The target is endoribonuclease YbeY from Streptococcus pneumoniae: MYIEMVDETGQVSKEMLQQTQEILEFAAQKLGKEDKEMAVTFVTNERSHELNLEYRDTDRPTDVISLEYKPELEIAFDEEDLLENPELAEMMSEFDAYIGELFISIDKAHEQAEEYGHSFEREMGFLAVHGFLHINGYDHYTPEEEAEMFGLQEEILTAYGLTRQ

The starting design is a minibinder of 85 residues: ERLTREVEGLSFDEVHARVEALLDEVAEAQREVRRRQGNEYQEQLRRYYLFYRFLQRRFQKAQTIEQLKQLYIQLAVLREETEAL

Structure prediction before any mutation:
């Protein structure tokens, strides 16, 4: 899976970016999503708040925002332009593989790591996997959904931790 | 076709500057729709925002004038679609 990473905060280490890349590649392999593309953007609480209000109609920051992209693109390109411009056709093909973007608040990750008594690295890994499952249609509105989603999250995090050993 | 002509004959630096300006114009157009329409177009704006971010990331990686010209075309279409909301 192709993962584009953007750090809007300037505070995310190279090691943390690599961890996020590796754990999401592992999660994608587990779900059969190796041929997809996504983005991960690290933000502050202020930016998380703006995005949550604008796209989720929720007036507060949150730990991870998952914006799922559905494959139907309403923007139309002339077929002649696509045929005459192979780079445009290739770029549109890459966009067809695009599944969405995660916005992870590093501020919330720090707060939750302290609150829950585990490392910042583990919290960031959890939020990345959590958001990835949401993009892929998992949810936790019912106890059954919650059990399935959190079970899969722990399976991924545990297997990744064992691989790093 | 029309948009291809707008960047024909320009240098790398000239197209780069136009794409950069167009990214800002798309972002402003999307903010303007949100201010004017509230949540009426929220799903369409979400998709347009994600496409904008995809193009922005491609712009950061662009190394050739042909890549920049294709980004210009896509961003110009996105601006027109956004402004039509």
């Amino acid at each position: 899976m192709y993962i584009e990473m953007v750090d809007e905060t300037g505070q995310v280490s190279k090691e943390m970016l690599q961890q996020t890349q590796e754990i999401l590649e592992f999660a994608a392999q587990k779900l059969g999503k190796e041929d997809k593309e996504m983005a991960v953007t690290f933000v502050t609480n202020e930016r998380s708040h703006e995005l949550n209000l604008e796209y989720r109609d929720t007036d507060r920051p949150t730990d991870v925002i998952s914006l799922e992209y559905k494959p139907e693109l309403e923007i139309a390109f002339d077929e002649e332009d696509l045929l005459e411009n192979p780079e445009l056709a290739e770029m549109m093909s890459e966009f067809d593989a695009y599944i969405g973007e995660l916005f992870i608040s590093i501020d919330k990750a720090h707060e939750q790591a302290e609150e829950y008594g585990h490392s910042f690295e583990r919290e960031m890994g959890f939020l990345a996997v959590h958001g990835f499952l949401h993009i892929n249609g998992y949810d936790h509105y019912t106890p059954e959904e919650e059990a399935e989603m959190f079970g899969l999250q722990e399976e991924i995090l545990t297997a990744y931790g064992l691989t790093r050993q | 076709e029309r948009l291809t002509r707008e960047v024909e004959g320009l240098s790398f630096d000239e197209v780069h500057a136009r794409v950069e300006a167009l990214l800002d114009e798309v972002a402003e157009a999307q903010r303007e729709v949100r201010r004017r329409q509230g949540n009426e177009y929220q799903e369409q704006l979400r998709r347009y925002y994600l496409f904008y971010r995809f193009l922005q990331r491609r712009f950061q990686k662009a190394q050739t004038i042909e890549q920049l010209k294709q980004l210009y075309i896509q961003l110009a279409v996105l601006r027109e679609e956004t402004e039509a909301l």

The binder meets YbeY mainly through its third and fourth helices. The site has a hydrophobic center, including target Leu67, Tyr69, Ile75, Phe77, Leu88, Met91 and Phe95. Beside it lie strands bearing acidic Glu4, Glu37 and Glu101, and a target helix bearing Arg47, Leu51 and Tyr55.

All structures and binding changes described here are computed rather than measured. Each variant is built on and compared with the template, meaning the best design so far.

## Arg46Ala and Arg47Phe

Variant Arg46Ala/Arg47Phe behaves in the prediction as a greatly improved binder. Both positions lie in helix 3. Binder Arg46 rests against target Tyr55 and Leu67 and hydrogen-bonds to the Glu68 backbone, whereas alanine keeps only the Tyr55 contact. Binder Arg47 meets only target Tyr69, but phenylalanine also reaches Lys70, Leu73, Glu74 and Phe95. Nearby, binder Glu43 gains a salt bridge to target Lys70.

An aromatic ring plausibly suits this largely nonpolar surface better than a charged group does, although neither substitution is tested alone. Both enter the template.

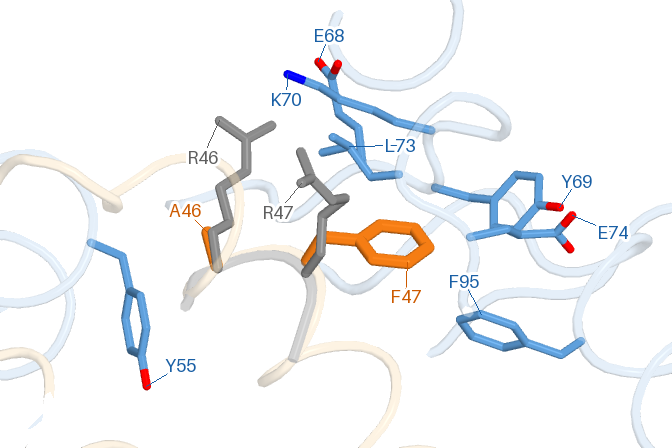
Arg46Ala and Arg47Phe, with old side chains in gray, new ones in orange, and target residues including Tyr55, Tyr69, Leu73 and Phe95 in blue. Only one of the repeated predictions is pictured each time, with dashes for its possible hydrogen bonds; a bond that most other predictions lack is treated as absent in the text.

## Glu81Ile

For Glu81Ile, predicted binding is down. In helix 4, the glutamate lies against target Ile75, while isoleucine contacts Phe77 instead. Hydrogen bonds from binder Glu1 to target Asp81 and from binder Gln30 to target Tyr55 also disappear. The cause is unclear, but a hydrophobic neighborhood evidently does not guarantee a benefit from another hydrophobic side chain. The template keeps Glu81.

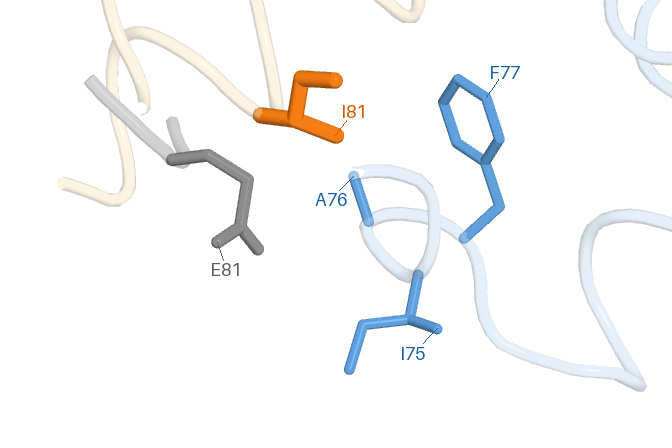
Glu81Ile beside target Ile75, Ala76 and Phe77.

## Arg2Lys

Arg2Lys seems to leave predicted affinity intact. The arginine, in helix 1, only grazes target Asp81, and lysine makes no lasting contact. The charge is conserved and there appears to be little interaction to lose. The template stays as it is.

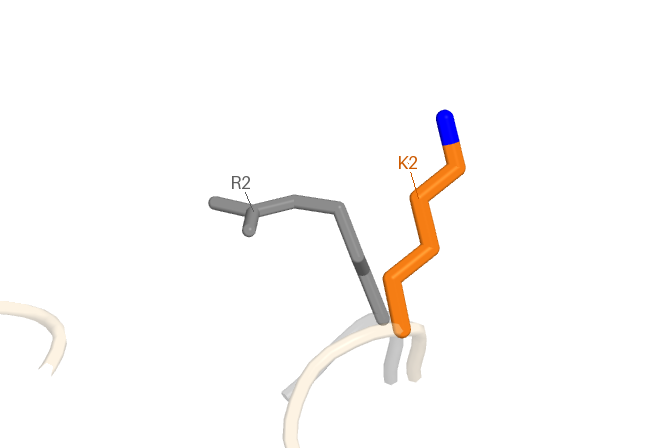
Arg2Lys, with no target residue near enough to be drawn.

## Arg2Leu

In the Arg2Leu variant, the binder's modelled hold on the target is essentially unchanged. Leucine trades the faint contact with target Asp81 for a similarly faint one with Glu84. Since even the charge can go, this position probably contributes little to the interface. The template retains Arg2.

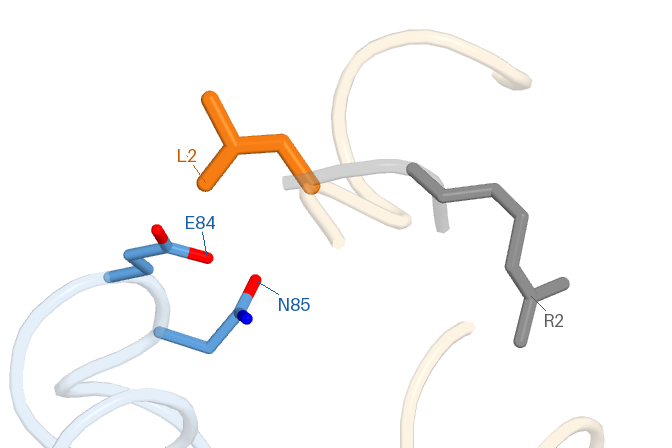
Arg2Leu near target Glu84 and Asn85, with the old binder superimposed on the new pose.

## Arg53Lys and Ile73Ala

Variant Arg53Lys/Ile73Ala is predicted to be a compromised binder. From helix 3, Arg53 forms salt bridges with target Glu8 and Glu101, hydrogen-bonds to Thr41 and lies against Phe103. Lysine retains only marginal contact with the glutamates. In helix 4, Ile73 brushes target Phe77, Asp81, Asn85 and Leu88, and alanine brushes only Leu88.

Lysine lacks the reach and the broad hydrogen-bonding group of arginine, which may explain the decline, though the truncation at position 73 could also contribute. Neither substitution is kept.

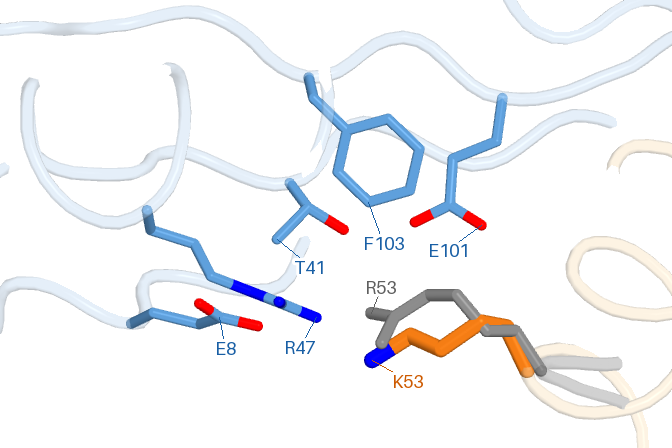
Arg53Lys among target Glu8, Thr41, Arg47, Glu101 and Phe103.

## Gln74Ala

With Gln74Ala, computed binding is up. The glutamine in helix 4 sits against target Phe77, Leu88 and Met91, and alanine touches only Phe77. Meanwhile binder Phe51 gains contact with target Met92, and binder Phe54 with target Met91.

A polar amide is costly to bury among nonpolar side chains, and removing it may also let the binder's aromatic rings settle closer. Ala74 joins the template.

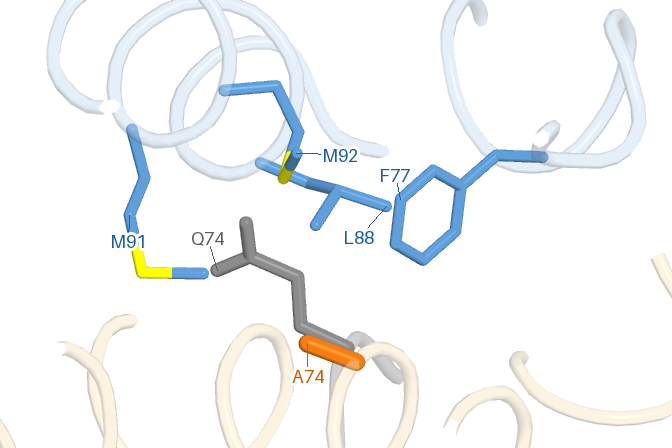
Gln74Ala facing target Phe77, Leu88, Met91 and Met92.

## Val77Leu

Val77Leu appears to preserve predicted affinity. Valine in helix 4 contacts target Phe77, and the longer leucine reaches target Ile75 as well. Either aliphatic residue seems adequate against this loop, and the added contact brings no clear benefit. The template keeps valine.

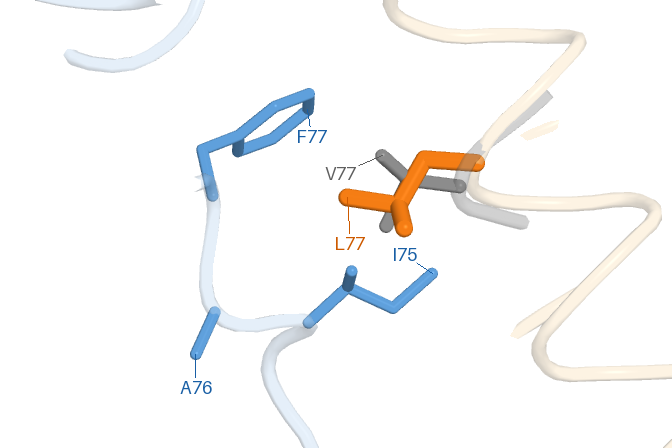
Val77Leu alongside target Ile75, Ala76 and Phe77.

## Tyr49Arg

In the Tyr49Arg variant, the binder's predicted hold is weaker. The tyrosine in helix 3 hydrogen-bonds to target Arg47 and lies against Leu51, Tyr55 and Leu67, of which arginine keeps only Tyr55. The lost contacts need not be the cause. The substitution also brings a positive charge close to target Arg47 and a nonpolar patch, which is likely to be unfavorable in itself. Tyr49 stays in the template.

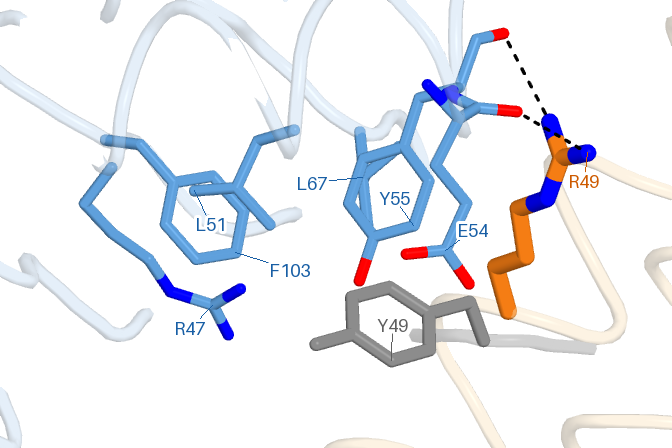
Tyr49Arg with neighboring target residues, including Arg47, Leu51, Tyr55 and Leu67.

## Asn39His and Ile73Val

Variant Asn39His/Ile73Val is modelled as a poorer binder. At position 39 in helix 3, histidine preserves asparagine's contact and hydrogen bond with target Asp57. In helix 4, shortening Ile73 to valine loosens its contact with target Leu88. Binder Thr4 also loses hydrogen bonds to target Asp81 and Glu84.

This is the second decline involving a smaller residue at position 73, suggesting that isoleucine's bulk is useful, but each time another substitution is present. The template is unchanged.

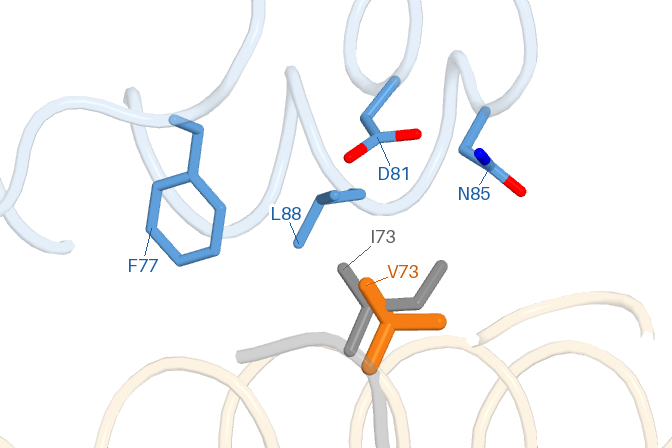
Ile73Val near target Phe77, Asp81, Asn85 and Leu88.

## Gln30Met

For Gln30Met, predicted binding is flat. The glutamine in helix 2 hydrogen-bonds to target Tyr55, which methionine merely skims. Such a bond may be worth little because water can satisfy the same groups. The template retains Gln30.

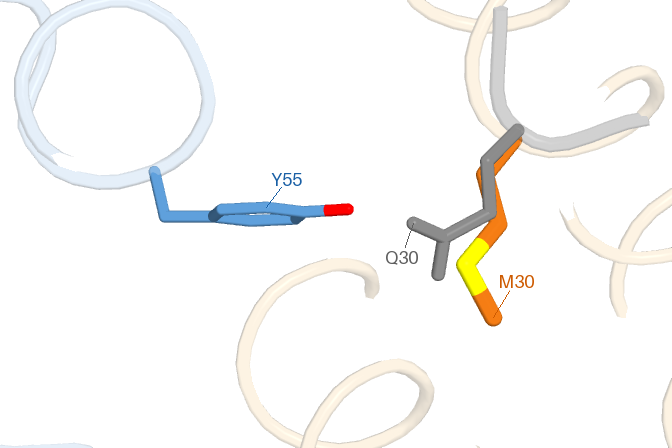
Gln30Met next to target Tyr55.

## Gln70Ala

Gln70Ala seems to enhance predicted affinity greatly. Both glutamine and alanine at this helix 4 position contact target Glu87 and Leu88. The gains appear on either side, where binder Gln67 now rests against target Glu87 and binder Ile73 against target Asn85.

Alanine favors helix formation, and its small size may allow a closer fit, although these modest contact changes do not fully explain so large an effect. Ala70 is carried forward.

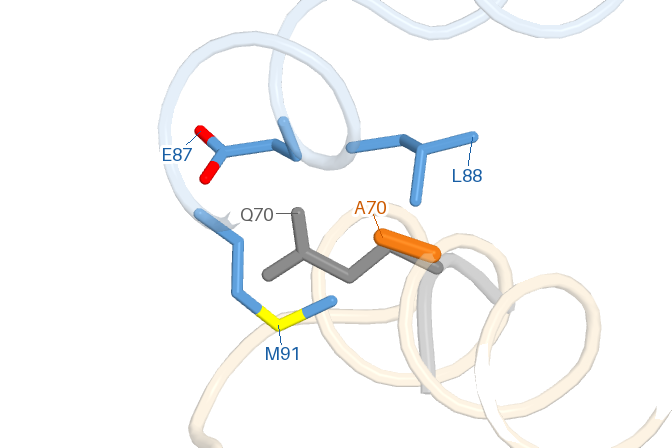
Gln70Ala opposite target Glu87, Leu88 and Met91.

## Phe51Leu

Variant Phe51Leu is predicted to bind about as well as the template. The phenylalanine in helix 3 nestles among target Ile75, Phe77, Met92 and Phe95, and leucine keeps all but Phe77. This position appears to be served by hydrophobic bulk, with or without a ring. The template keeps Phe51.

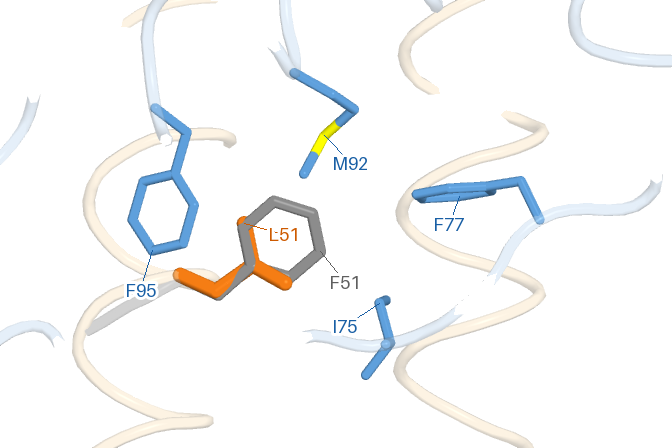
Phe51Leu among target Ile75, Phe77, Met92 and Phe95.

## Glu43Gln

With Glu43Gln, computed binding stays level. The glutamate in helix 3 forms a salt bridge with target Lys70 but also lies near the like charge of Glu72. Glutamine has only glancing contact with target Lys70 and Leu73. Attraction and repulsion are removed together and may roughly cancel. The substitution is not adopted.

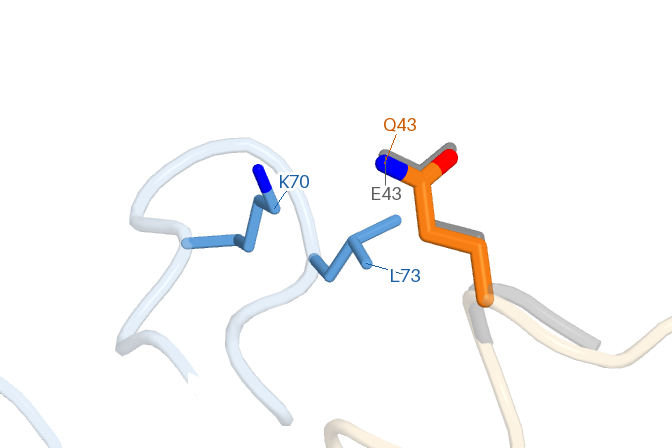
Glu43Gln beside target Lys70 and Leu73.

## Leu22Ala and Arg57Ala

Together, Leu22Ala and Arg57Ala seem to leave modelled affinity intact. Position 22, in helix 2, has no persistent target contact with either side chain. Arg57, in helix 3, forms salt bridges with target Glu4 and Glu101 and a hydrogen bond with Tyr98, while alanine simply touches Glu4.

Salt bridges must repay the cost of stripping water from their charges, so these may offer little net benefit, though compensation by Leu22Ala cannot be excluded. Neither substitution enters the template.

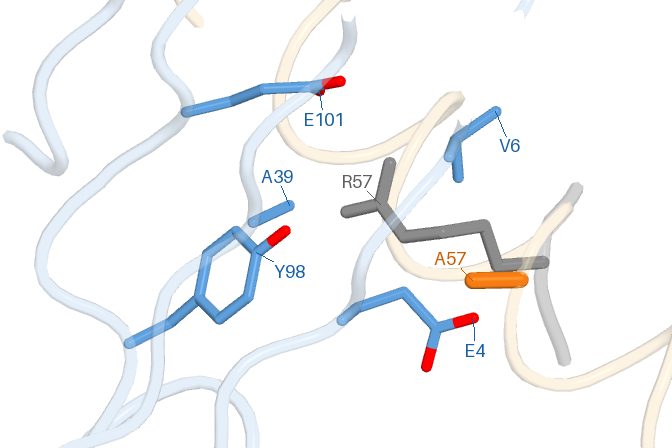
Arg57Ala with target Glu4, Val6, Ala39, Tyr98 and Glu101.

## Gln42Glu

In the Gln42Glu variant, the binder's expected hold on the target is about the same. The glutamine in helix 3 lies against target Tyr55 and Arg56 and hydrogen-bonds to the Tyr55 backbone. Glutamate loses that bond and only brushes both residues, which suggests that these interactions are dispensable. Gln42 remains in the template.

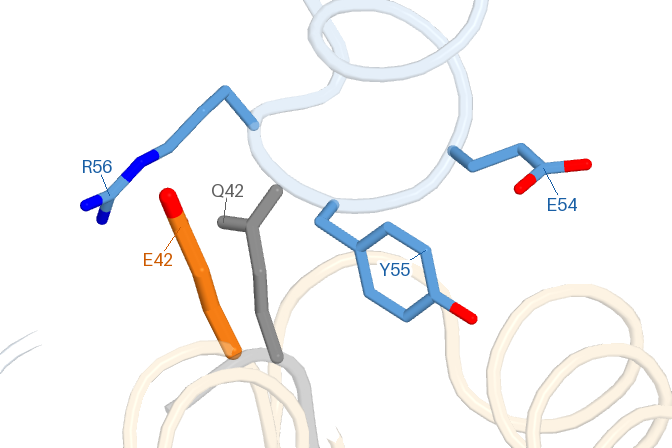
Gln42Glu near target Glu54, Tyr55 and Arg56.

## Gln37Arg and Tyr49Ala

Variant Gln37Arg/Tyr49Ala behaves in the prediction as a binder equivalent to the template. Neither residue at position 37, in helix 2, engages the target consistently. Alanine at position 49 keeps contact with target Tyr55 but gives up Arg47, Leu51 and Leu67.

Tyr49Arg loses the same contacts and fares worse. Unless Gln37Arg masks a loss here, that penalty probably comes from introducing arginine more than from removing tyrosine. Neither substitution is carried forward.

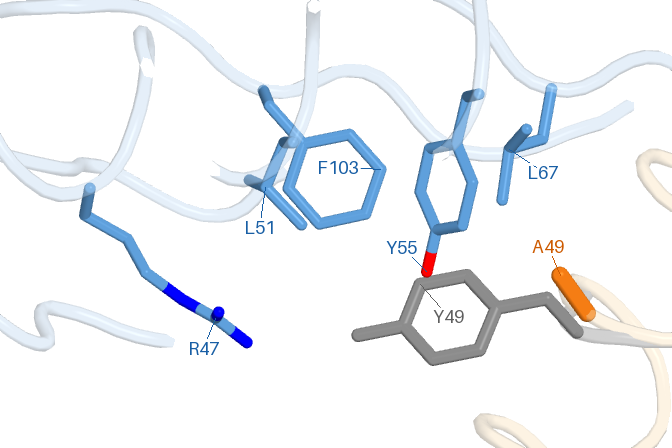
Tyr49Ala facing target Arg47, Leu51, Tyr55, Leu67 and Phe103.

## What the predictions favor

The best design carries Arg46Ala, Arg47Phe, Gln70Ala and Gln74Ala, and is predicted to bind far better than the starting design.

Its sequence is: ERLTREVEGLSFDEVHARVEALLDEVAEAQREVRRRQGNEYQEQLAFYYLFYRFLQRRFQKAQTIEQLKALYIALAVLREETEAL

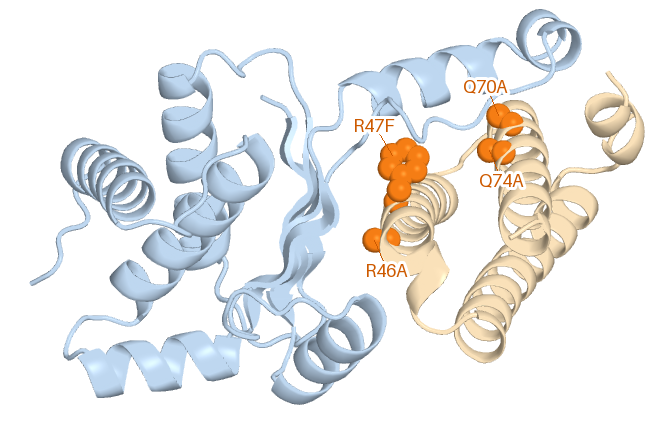
The final complex, with the target in pale blue, the binder in pale orange, and side chains that differ from the start as orange spheres.

The predictions favor a nonpolar face on helix 3, where binder Phe47, Leu50, Phe51 and Phe54 gather around target Phe95. Phe47 is favored in combination with Ala46, and leucine can stand in at position 51. On helix 4, the clearest preference is for alanine over glutamine at positions 70 and 74, opposite target Phe77, Glu87 and Leu88. Binder Arg53, bridging target Glu8 and Glu101, and binder Ile73, against target Leu88, are worth preserving, although the evidence for both comes from paired substitutions.

Binder positions 2, 30, 42, 43, 57 and 77 tolerate the replacements tried, even where polar bonds are lost. The predictions argue against arginine at position 49 and isoleucine at 81 and, less certainly, against lysine at 53 or a smaller side chain at 73.